# A nanobody interface on a Nocardioides DUF3558 protein

A loop histidine, able both to stack against rings and to form hydrogen bonds, lay in the middle of the site examined here. It belonged to the target, a DUF3558 domain-containing protein from Nocardioides, against which variants of a 119-residue nanobody were ranked. None of these binders was made or assayed, and all structures and outcomes were computed.

Target sequence: MSLPRHLPLPTRALPWARALAAAALLLAGTACTGDDGGDDGASPPHAEPTPITDFDATGSSLARDEFCDGIPEASVTAAVGEVASTDHYGNGDRDRITDGVTDVAHEFSCTFTGDSGAVARAWVFVPRVTRAQAKEYVAAAGDAKGCRAVDGHGFGTPGTGLVCRTGDGIEASYRGLFTDTWFACSLTAKDLDEPTLLDQAGQWCVATAGAATVEPSG

Starting nanobody: QWQLVESGGGLVQAGGSLRLSCTASGFDFSRRKMGWYRQTAGNEREWVAFIDDEGYPEYADSVKGRFTISRDNAKNTVYLQMNSLKPEDTAVYYCATLDLKGFRYIPYWGQGTPVTVSS

Predicted structure:
């Protein structure tokens, strides 16, 4: 029985976005502006991350679609520091899960790896999940080897948090149901204590669920 | 203990139709996502179709418009209606149940039913 059906595919190279184009932009200084920088003081380019304990997603819907580009860069940096690589994939992407089997993803996924080795991930699952099925997923979450369920702080209705030991450290994650969409998110780090990792994973989960949120339809 | 039993395979002329069935036991079928995969000789097993527990389907591009997956929860059975069959559809067809384990859907397979589409 194969374990992982799917490894993250290498992202498309590119969009040259640009790591390298970095050099080019330095010059442009868009000096536009004297600004009216509107607020006092400064614009807050460093908006404080939202703690999971302040997150209220009751009734939220998530789009079953690509969402990685909507994640704020500040949230990525807060989760993993300077990004060393990314590995994003989408629903329908092919992956070899074991010898002789090619499967497809049934989710959209973002993975960011930082220079420190921290790894931040998020998944929007495309198959719809009923509340009854989500309760089963929540009840079973702590049964995985090396894992323990923790308070989910209302992330999803229902939902839960999880802490797992890994080969390189600890993984903290949250998962939950948003209307009929199952969502999960995780942060793995080597040298953080568990409470710190859970708090940082919570902030990561709020930011990524936010990037996937659908405006309520009219 | 899960069990999946496929049936309905056989020999059919190109352009013809077949309906495959897969009867499940040993789990709550009405709450499980189900799928069909196929494997041609010498090649990898590949995904064909998927149906969630509320009946929403997905299809591989190669079968979209020709194949229809459906389910009957009262009979614990998932079906694959295959129309406009082509010789390229010749394969052993496997039923699967998918379960979300951690961050991945993991398939669990039946024994397969062979389909041959002759030219």
């Amino acid at each position: 029985m194969s374990l992982p059906r799917h490894l993250p595919l290498p992202t498309r190279a590119l969009p040259w976005a640009r790591a390298l184009a970095a050099a080019a932009l330095l010059l442009a200084g868009t000096a536009c502006t004297g600004d009216d920088g509107g607020d006092d003081g400064a614009s807050p380019p460093h908006a404080e991350p939202t703690p999971i304990t302040d997150f209220d997603a009751t009734g939220s819907s998530l789009a079953r679609d690509e969402f990685c580009d909507g994640i704020p860069e500040a949230s990525v940096t807060a989760a993993v520091g300077e990004v060393a690589s990314t590995d994003h994939y989408g629903n329908g992407d092919r992956d070899r899960i074991t010898d002789g089997v090619t499967d497809v993803a049934h989710e959209f996924s973002c993975t960011f790896t930082g220079d420190s080795g921290a790894v931040a991930r998020a998944w929007v699952f495309v198959p719809r999940v009923t509340r009854a099925q989500a309760k089963e997923y929540v009840a079973a979450a702590g049964d995985a080897k090396g894992c323990r369920a923790v308070d989910g702080h209302g992330f999803g209705t229902p939902g839960t948090g999880l802490v797992c030991r890994t080969g390189d450290g600890i993984e903290a994650s949250y998962r939950g149901l948003f209307t009929d969409t199952w969502f999960a998110c995780s942060l793995t780090a080597k040298d953080l204590d568990e409470p710190t990792l859970l708090d940082q994973a919570g902030q990561w989960c709020v930011a990524t669920a936010g990037a996937a949120t659908v405006e309520p339809s009219g | 203990q899960w069990q999946l039993v496929e049936s309905g395979g056989g020999l059919v002329q190109a352009g013809g139709s077949l309906r495959l069935s897969c009867t499940a036991s040993g789990f709550d079928f009405s709450r499980r996502k189900m799928g069909w995969y196929r494997q041609t000789a010498g090649n990898e097993r590949e995904w064909v179709a998927f149906i969630d527990d509320e009946g929403y389907p997905e299809y591989a591009d190669s079968v979209k418009g020709r194949f229809t997956i459906s389910r009957d929860n009262a009979k614990n059975t998932v079906y694959l209606q295959m129309n406009s069959l082509k010789p390229e559809d010749t394969a052993v067809y496997y039923c699967a149940t998918l379960d979300l384990k951690g961050f991945r859907y993991i398939p669990y397979w039946g024994q397969g039913t062979p389909v041959t589409v002759s030219s």

Residues are numbered sequentially along each chain, without an antibody scheme. In the starting model, the histidine, target H106, met binder W47, F50 and Y105. CDR3 covered an aromatic surface formed by target W123, F125, Y137 and W182, the framework ran alongside target G100 to V104, and two CDR1 arginines paired with target E136. Each trial was built on and compared with the baseline, the best design up to that point.

## CDR3 and the surface around target P127

Trial 1 combined K33->I in CDR1 with Y105->D in CDR3. The lysine had rested on target P127 and hydrogen-bonded to the backbone of R128, while the tyrosine had lain against target H106, F125 and P127. The pair seemed to diminish predicted affinity greatly. No reliable bound arrangement emerged. Losing a hydrogen bond and placing a carboxylate among rings could both have been costly, but their effects were not separated.

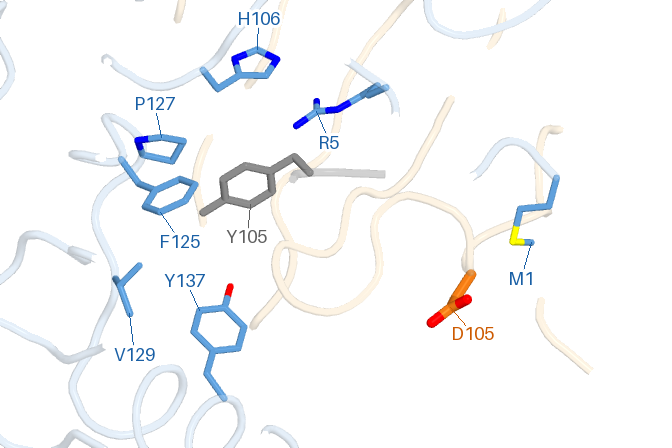
Y105->D, with the variant laid onto the earlier pose near target H106, F125 and P127; the old side chain is gray, the new one orange and the target's residues blue. In every panel, a dashed line is a polar contact in that particular model; the text counts only contacts that most of the models share.

Trial 2 paired two CDR3 substitutions, L100->V and Y105->W. The leucine had touched target F125, Y137 and W182, and the tyrosine target H106, F125 and P127. With both applied, modelled binding was reduced. The valine reached only target Y137, whereas the tryptophan kept the tyrosine's partners and added target V129. Binder F103 also gained target R175. The shorter valine may have left its space underfilled, although this trial alone could not assign the loss.

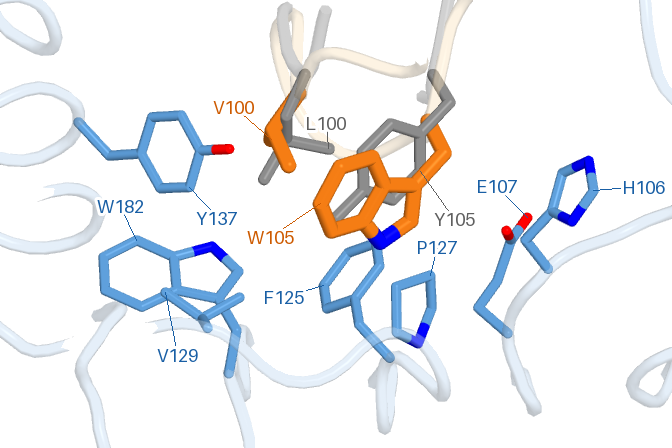
L100->V and Y105->W among target H106, F125, P127, V129, Y137 and W182.

Trial 3 introduced Y105->N alone, replacing the ring that met target H106, F125 and P127. Next to the baseline, this variant was predicted to bind far worse. It could not be placed on the target with confidence. A small polar amide probably could not supply the broad, flat surface that these three cyclic side chains favored.

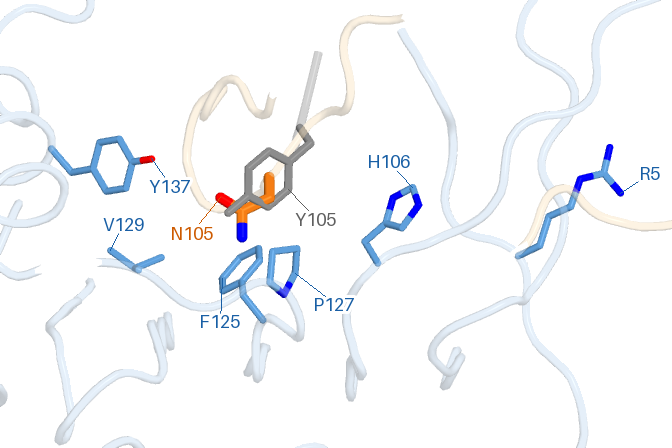
Y105->N beside target H106, F125 and P127.

Trial 4 changed the end of CDR3 with P107->D and Y108->V. The proline had leaned on target I97, and the tyrosine had no persistent partner. Against the target, the variant performed far worse than the baseline in the calculations, and its position was uncertain. A charge near the target isoleucine, or a change in the shape of the loop, might have been responsible; neither substitution was isolated.

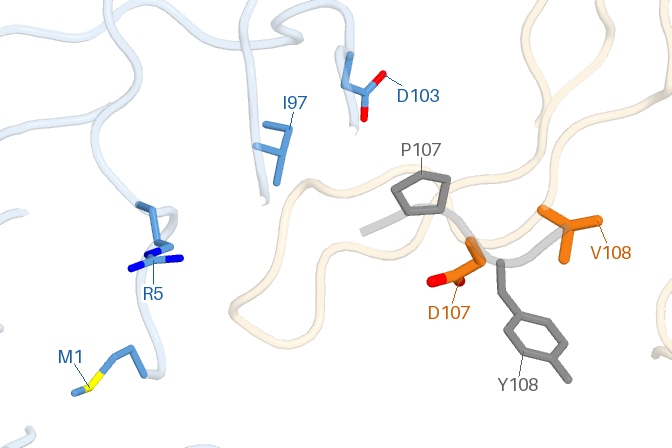
P107->D and Y108->V near target I97 and D103.

Trial 5 applied Y105->W by itself, enlarging the ring that faced target H106, F125 and P127. In the computational screen, it was predicted to leave binding about unchanged, and the baseline kept its tyrosine. The indole retained target H106 and P127 and exchanged F125 for V129. Either aromatic residue apparently served where asparagine had not, which pointed to L100->V as the likelier liability in trial 2.

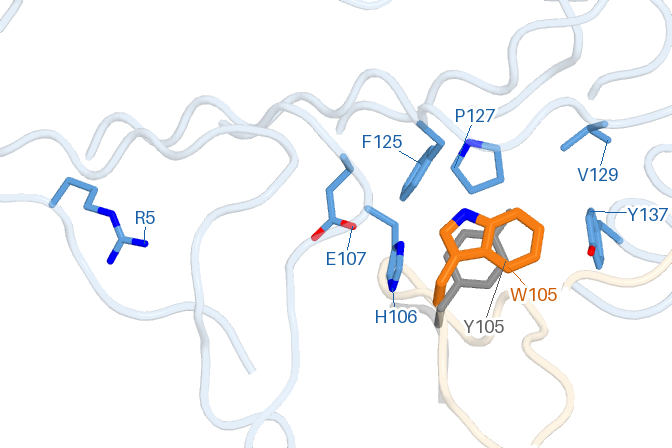
Y105->W with target H106, F125, P127 and V129.

## The middle of CDR3 and the edge of CDR2

Trial 6 joined F103->T with R104->F in CDR3. The phenylalanine had sat on the target strand residues W123 and A184, while the arginine had made no lasting contact. The predicted result was a steep deterioration in binding versus the baseline. No well-defined complex was obtained. An aromatic ring one position along apparently did not stand in for the original, though either change could have contributed.

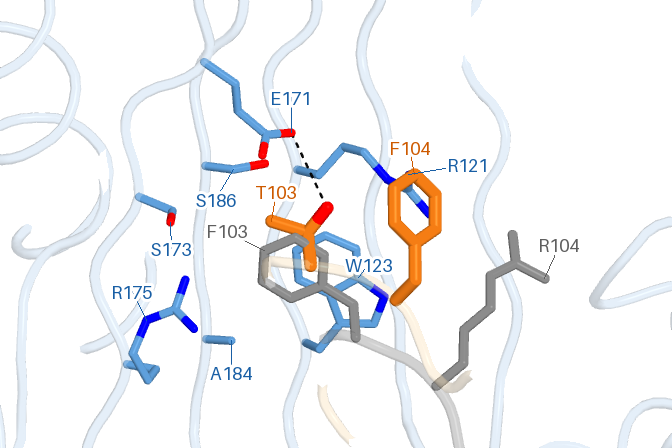
F103->T and R104->F near target W123, R175 and A184.

Trial 7 made the CDR2 substitution D52->I, at an aspartate that had only grazed target R128. This seemed to diminish computed affinity. The isoleucine hardly reached target P127, and binder K33 lost its hydrogen bond to the backbone of target R128. The aspartate may therefore have acted indirectly, by holding that lysine in position.

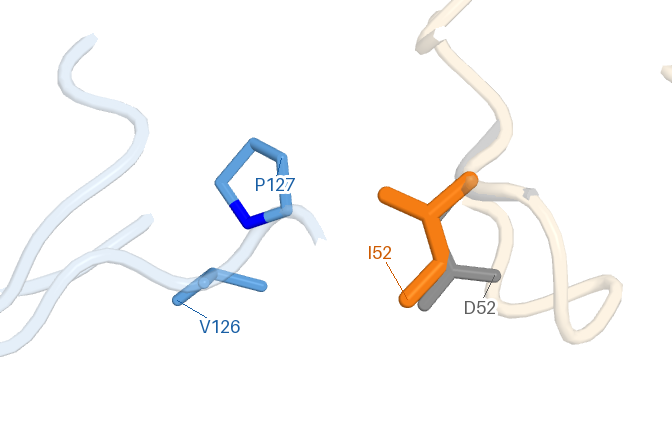
D52->I near target V126 and P127, with the old binder laid onto the new pose.

Trial 8 placed F103->R where the phenyl ring had covered target W123 and A184. With this substitution applied, binding was expected to be greatly reduced. The model gave no dependable placement of the binder. Arginine is costly to bury and might also have been repelled by nearby target R175. Together with trial 6, this suggested a need for a nonpolar ring here.

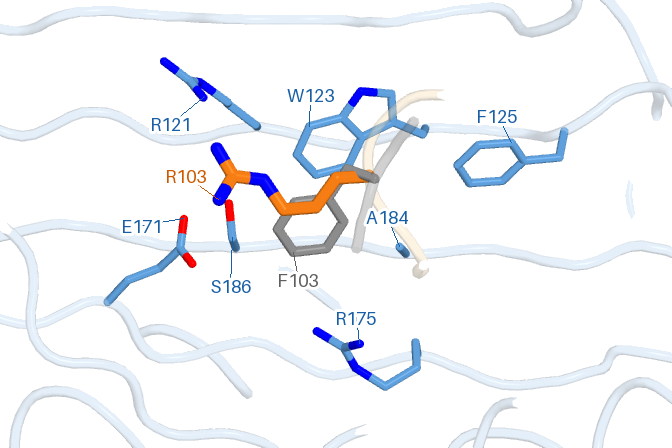
F103->R among target W123, R175 and A184.

Trial 9 introduced L100->F at the leucine lodged against target F125, Y137 and W182. Compared with the baseline, the variant was modelled as binding far worse, and no convincing pose was found. Aromatic surroundings did not guarantee room for another ring. Since the valine-containing variant had also fallen behind, shape probably mattered here as well as hydrophobicity.

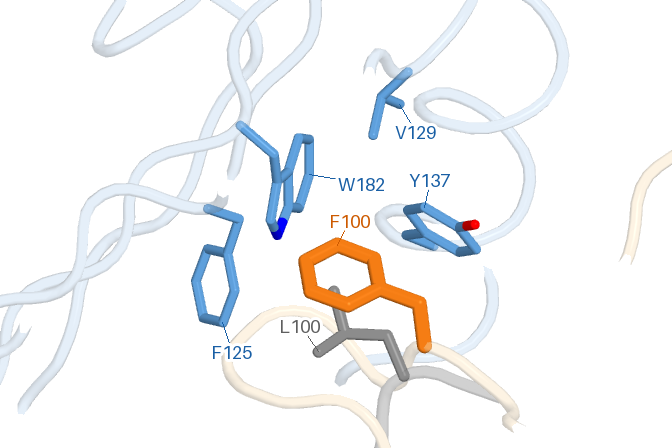
L100->F beside target F125, Y137 and W182.

## CDR1 at the rim of the site

Trial 10 made the substitution R31->L, at a CDR1 arginine that had formed a salt bridge with target E136. Against the target, this variant was predicted to perform better than the baseline, and it became the new baseline. The leucine settled on target T130 and the pose shifted. Binder K33 left target P127 and R128 to pack against and hydrogen-bond with H106, while binder F50 gained target V104. An exposed salt bridge often contributes little, because water solvates both charges well, so the benefit may have come from the new packing or from the wider readjustment.

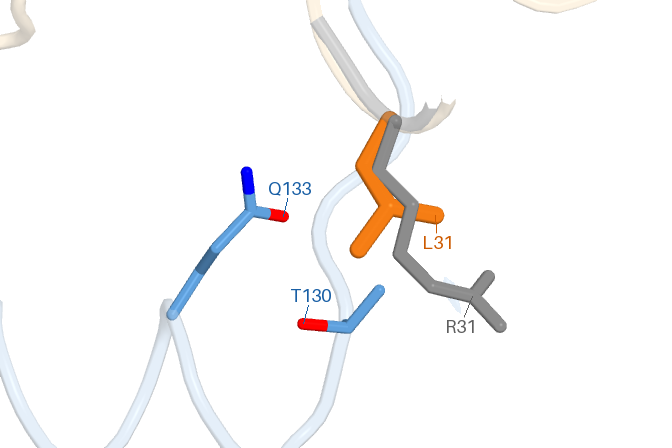
R31->L near target T130 and Q133, with the old binder laid onto the new pose.

## CDR3 between target H106 and Y137

Trial 11, with L31 now in place, introduced L98->H at a CDR3 leucine that had rested against target H106. The screen predicted weaker binding. The new histidine kept that contact and hydrogen-bonded to target D103 and H106, but binder W47 lost its packing against target D103. The added bonds perhaps failed to repay the cost of stripping water from a polar ring.

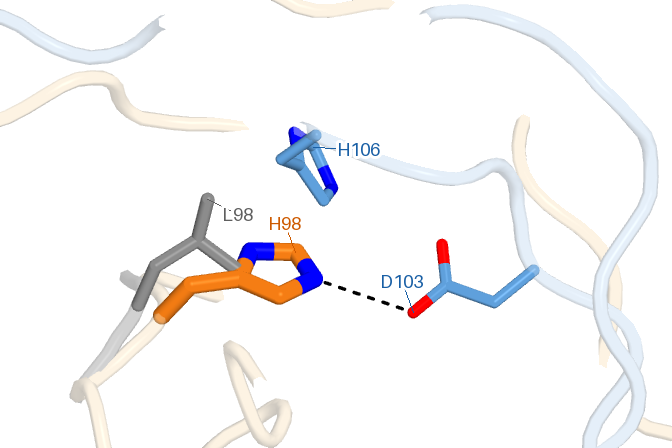
L98->H with target D103 and H106.

Trial 12 applied L100->W to the leucine that met target F125, Y137 and W182. Computed binding deteriorated sharply versus the baseline. The indole touched target Y137, R175 and W182 but no longer F125. Binder F103 gained target S173, and binder W47 lost target D103. Like phenylalanine, tryptophan was probably too bulky to sit where leucine had.

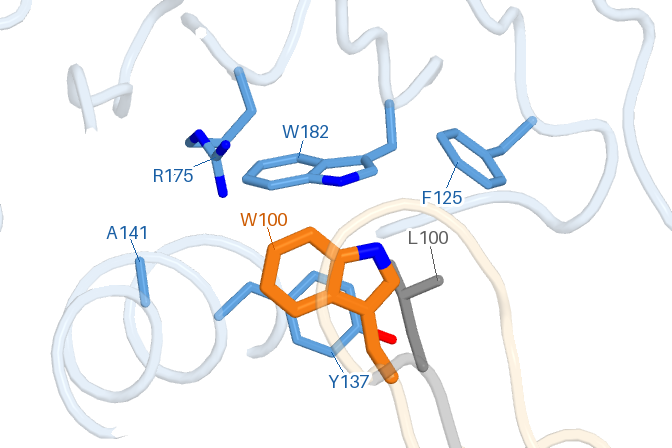
L100->W among target F125, Y137, R175 and W182.

Trial 13 put L100->R into the same cluster of target F125, Y137 and W182. The substitution seemed to lower modelled affinity severely. The arginine lay along target Y137 and W182, missed F125 and brought its charge close to R175, while binder W47 again lost target D103. Electrostatic repulsion plausibly compounded a poor fit.

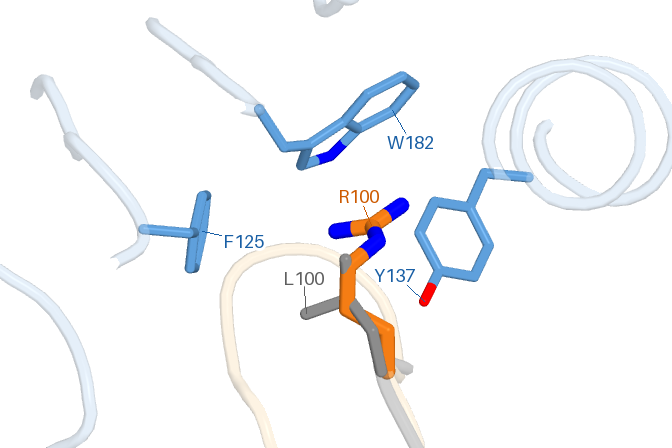
L100->R with target F125, Y137 and W182.

Trial 14 used L100->I, which preserved the volume presented to target F125, Y137 and W182 but moved the branch point. With it applied, predicted binding was reduced. All three partners remained, and the backbone at this position hydrogen-bonded to target Y137, as did binder D99. The backbone of binder F103 also bonded to target W123, and binder K33 regained target P127. These contacts did not explain the decline, although branching close to the backbone may have strained the loop.

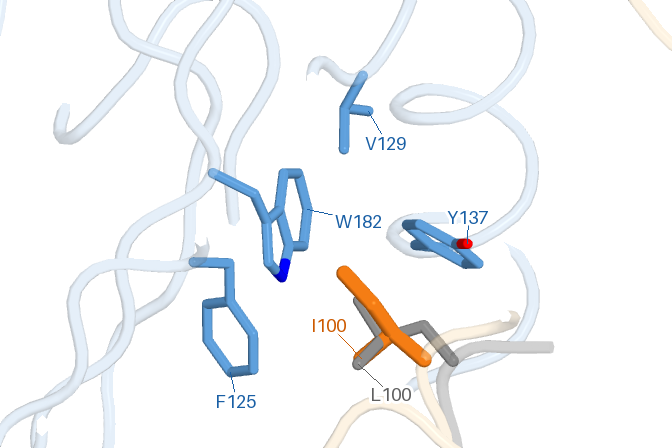
L100->I beside target F125, V129, Y137 and W182.

## The flanks of CDR3 and the CDR2 face

Trial 15 combined I106->L and P107->L in CDR3. In the baseline, the isoleucine had no regular target partner and the proline only brushed target D103. Next to that design, the variant was expected to bind far worse. Binder L107 packed against target D103, L106 remained unengaged, and the pose moved. Binder L31 lost target T130, binder K33 traded target H106 for P127, and binder R45 gained target V101. A change in CDR3 conformation was a possible cause, and either substitution could have produced it.

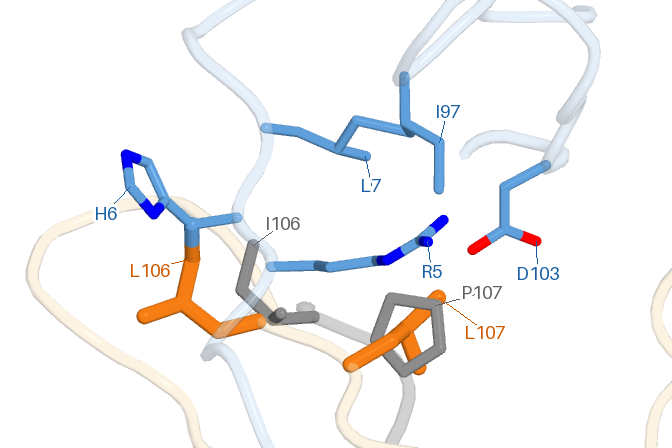
I106->L and P107->L near target H6, L7, I97 and D103.

Trial 16 paired E58->K in CDR2 with K101->W in CDR3. The glutamate had made only glancing contact with target N91, and the original lysine had no consistent partner. Against the target, the variant performed better than the baseline in the model, and both substitutions were carried forward. Binder K58 hydrogen-bonded to target N91, H106 and the backbone of A105, and also lay against H106. Binder W101 met target H6, A140 and A144.

The pose shifted as well. Binder L31 exchanged its packing on target T130 for a backbone hydrogen bond to target Q133, and binder K33 returned from target H106 to P127 and the R128 backbone. The lysine's hydrogen bond donors and the indole's broad nonpolar surface were both plausible sources of the gain, but neither substitution was tried alone.

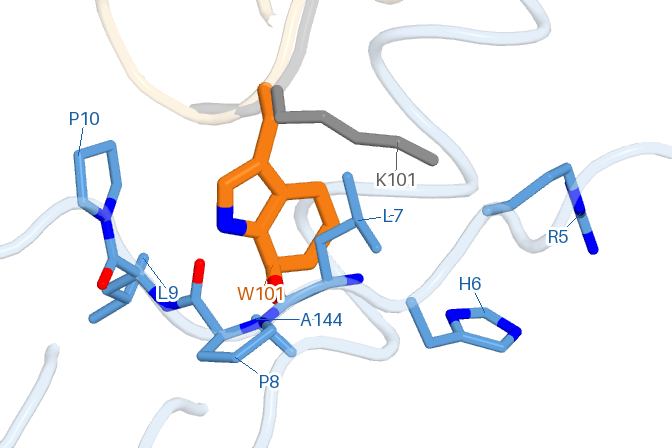
K101->W near target H6, L7 and A144.

Trial 17 applied I106->L alone to this new baseline, at a position without sustained target contact. In the screen, it was predicted to weaken binding greatly. The binder could no longer be positioned reliably, and direct contacts offered no explanation. The isoleucine may have supported CDR3 from within. This substitution could thus have accounted for the loss in trial 15, leaving the effect of P107->L unresolved.

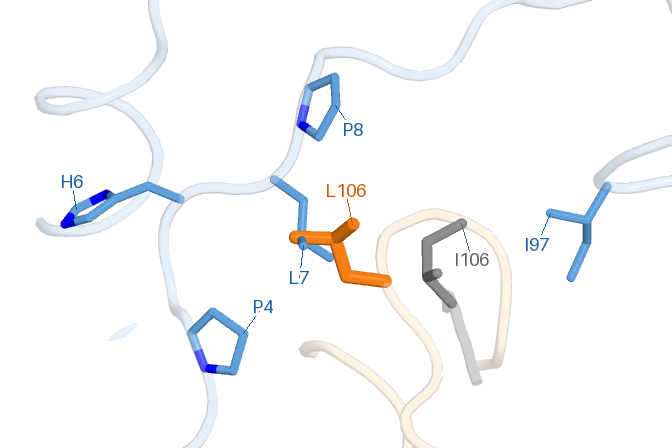
I106->L near target P4, H6, L7 and I97, with the variant laid onto the earlier pose.

Trial 18 made the CDR2 substitution F50->V, at a ring that had lain against target H106 and P127. Predicted binding deteriorated versus the baseline. The binder adopted a different pose, in which the valine only skimmed target V104 and H106. It was probably too short to span the gap that phenylalanine had filled.

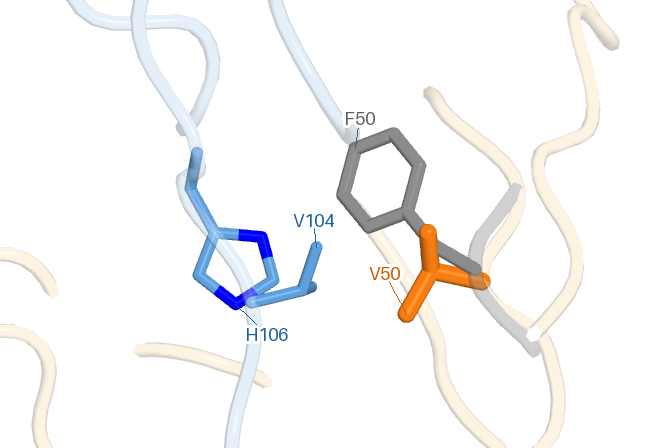
F50->V beside target V104 and H106, with the old binder laid onto the new pose.

## The interface as a whole

The best design was that of trial 16, carrying R31->L, E58->K and K101->W. It was predicted to bind far better than the starting nanobody, and its interface was modelled with confidence.

Final sequence: QWQLVESGGGLVQAGGSLRLSCTASGFDFSLRKMGWYRQTAGNEREWVAFIDDEGYPKYADSVKGRFTISRDNAKNTVYLQMNSLKPEDTAVYYCATLDLWGFRYIPYWGQGTPVTVSS

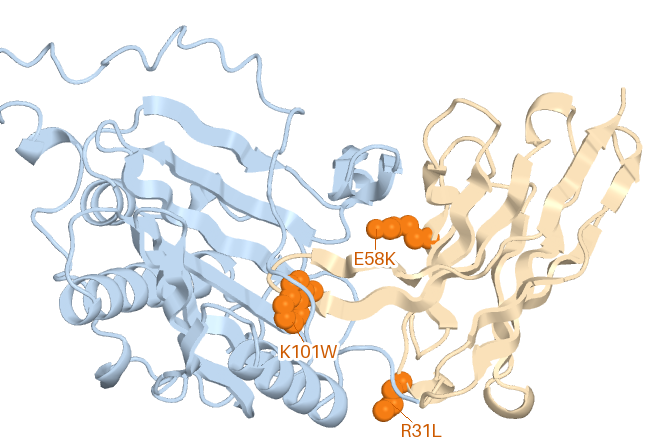
The whole final complex, with the target pale blue, the binder pale orange and the side chains that differ from the start as orange spheres.

The predictions favored a closely fitted, largely nonpolar CDR3. Binder position 100 was best served by leucine against target F125, Y137 and W182, position 103 by phenylalanine against target W123, R175 and A184, and position 105 by tyrosine or tryptophan against target H106 and P127. Binder F50 supplied another ring on those last two residues. Around this core, the models preferred leucine to arginine at binder position 31 and, as a pair, a hydrogen-bonding lysine at 58 with tryptophan at 101.

The final model also joined binder K33 to the backbone of target R128, and binder R104 to target D95 through a salt bridge. Framework residues Y37, E44, R45, W47 and W109 held target G100 to V104, partly through backbone pairing, but were never varied.

The predictions disfavored charged or small polar residues on the aromatic surface, histidine at binder position 98, a short side chain at 50, and every replacement tried for L100, even its isomer. They also favored keeping binder D52 and I106, which had little or no contact with the target but may have positioned the residues that did.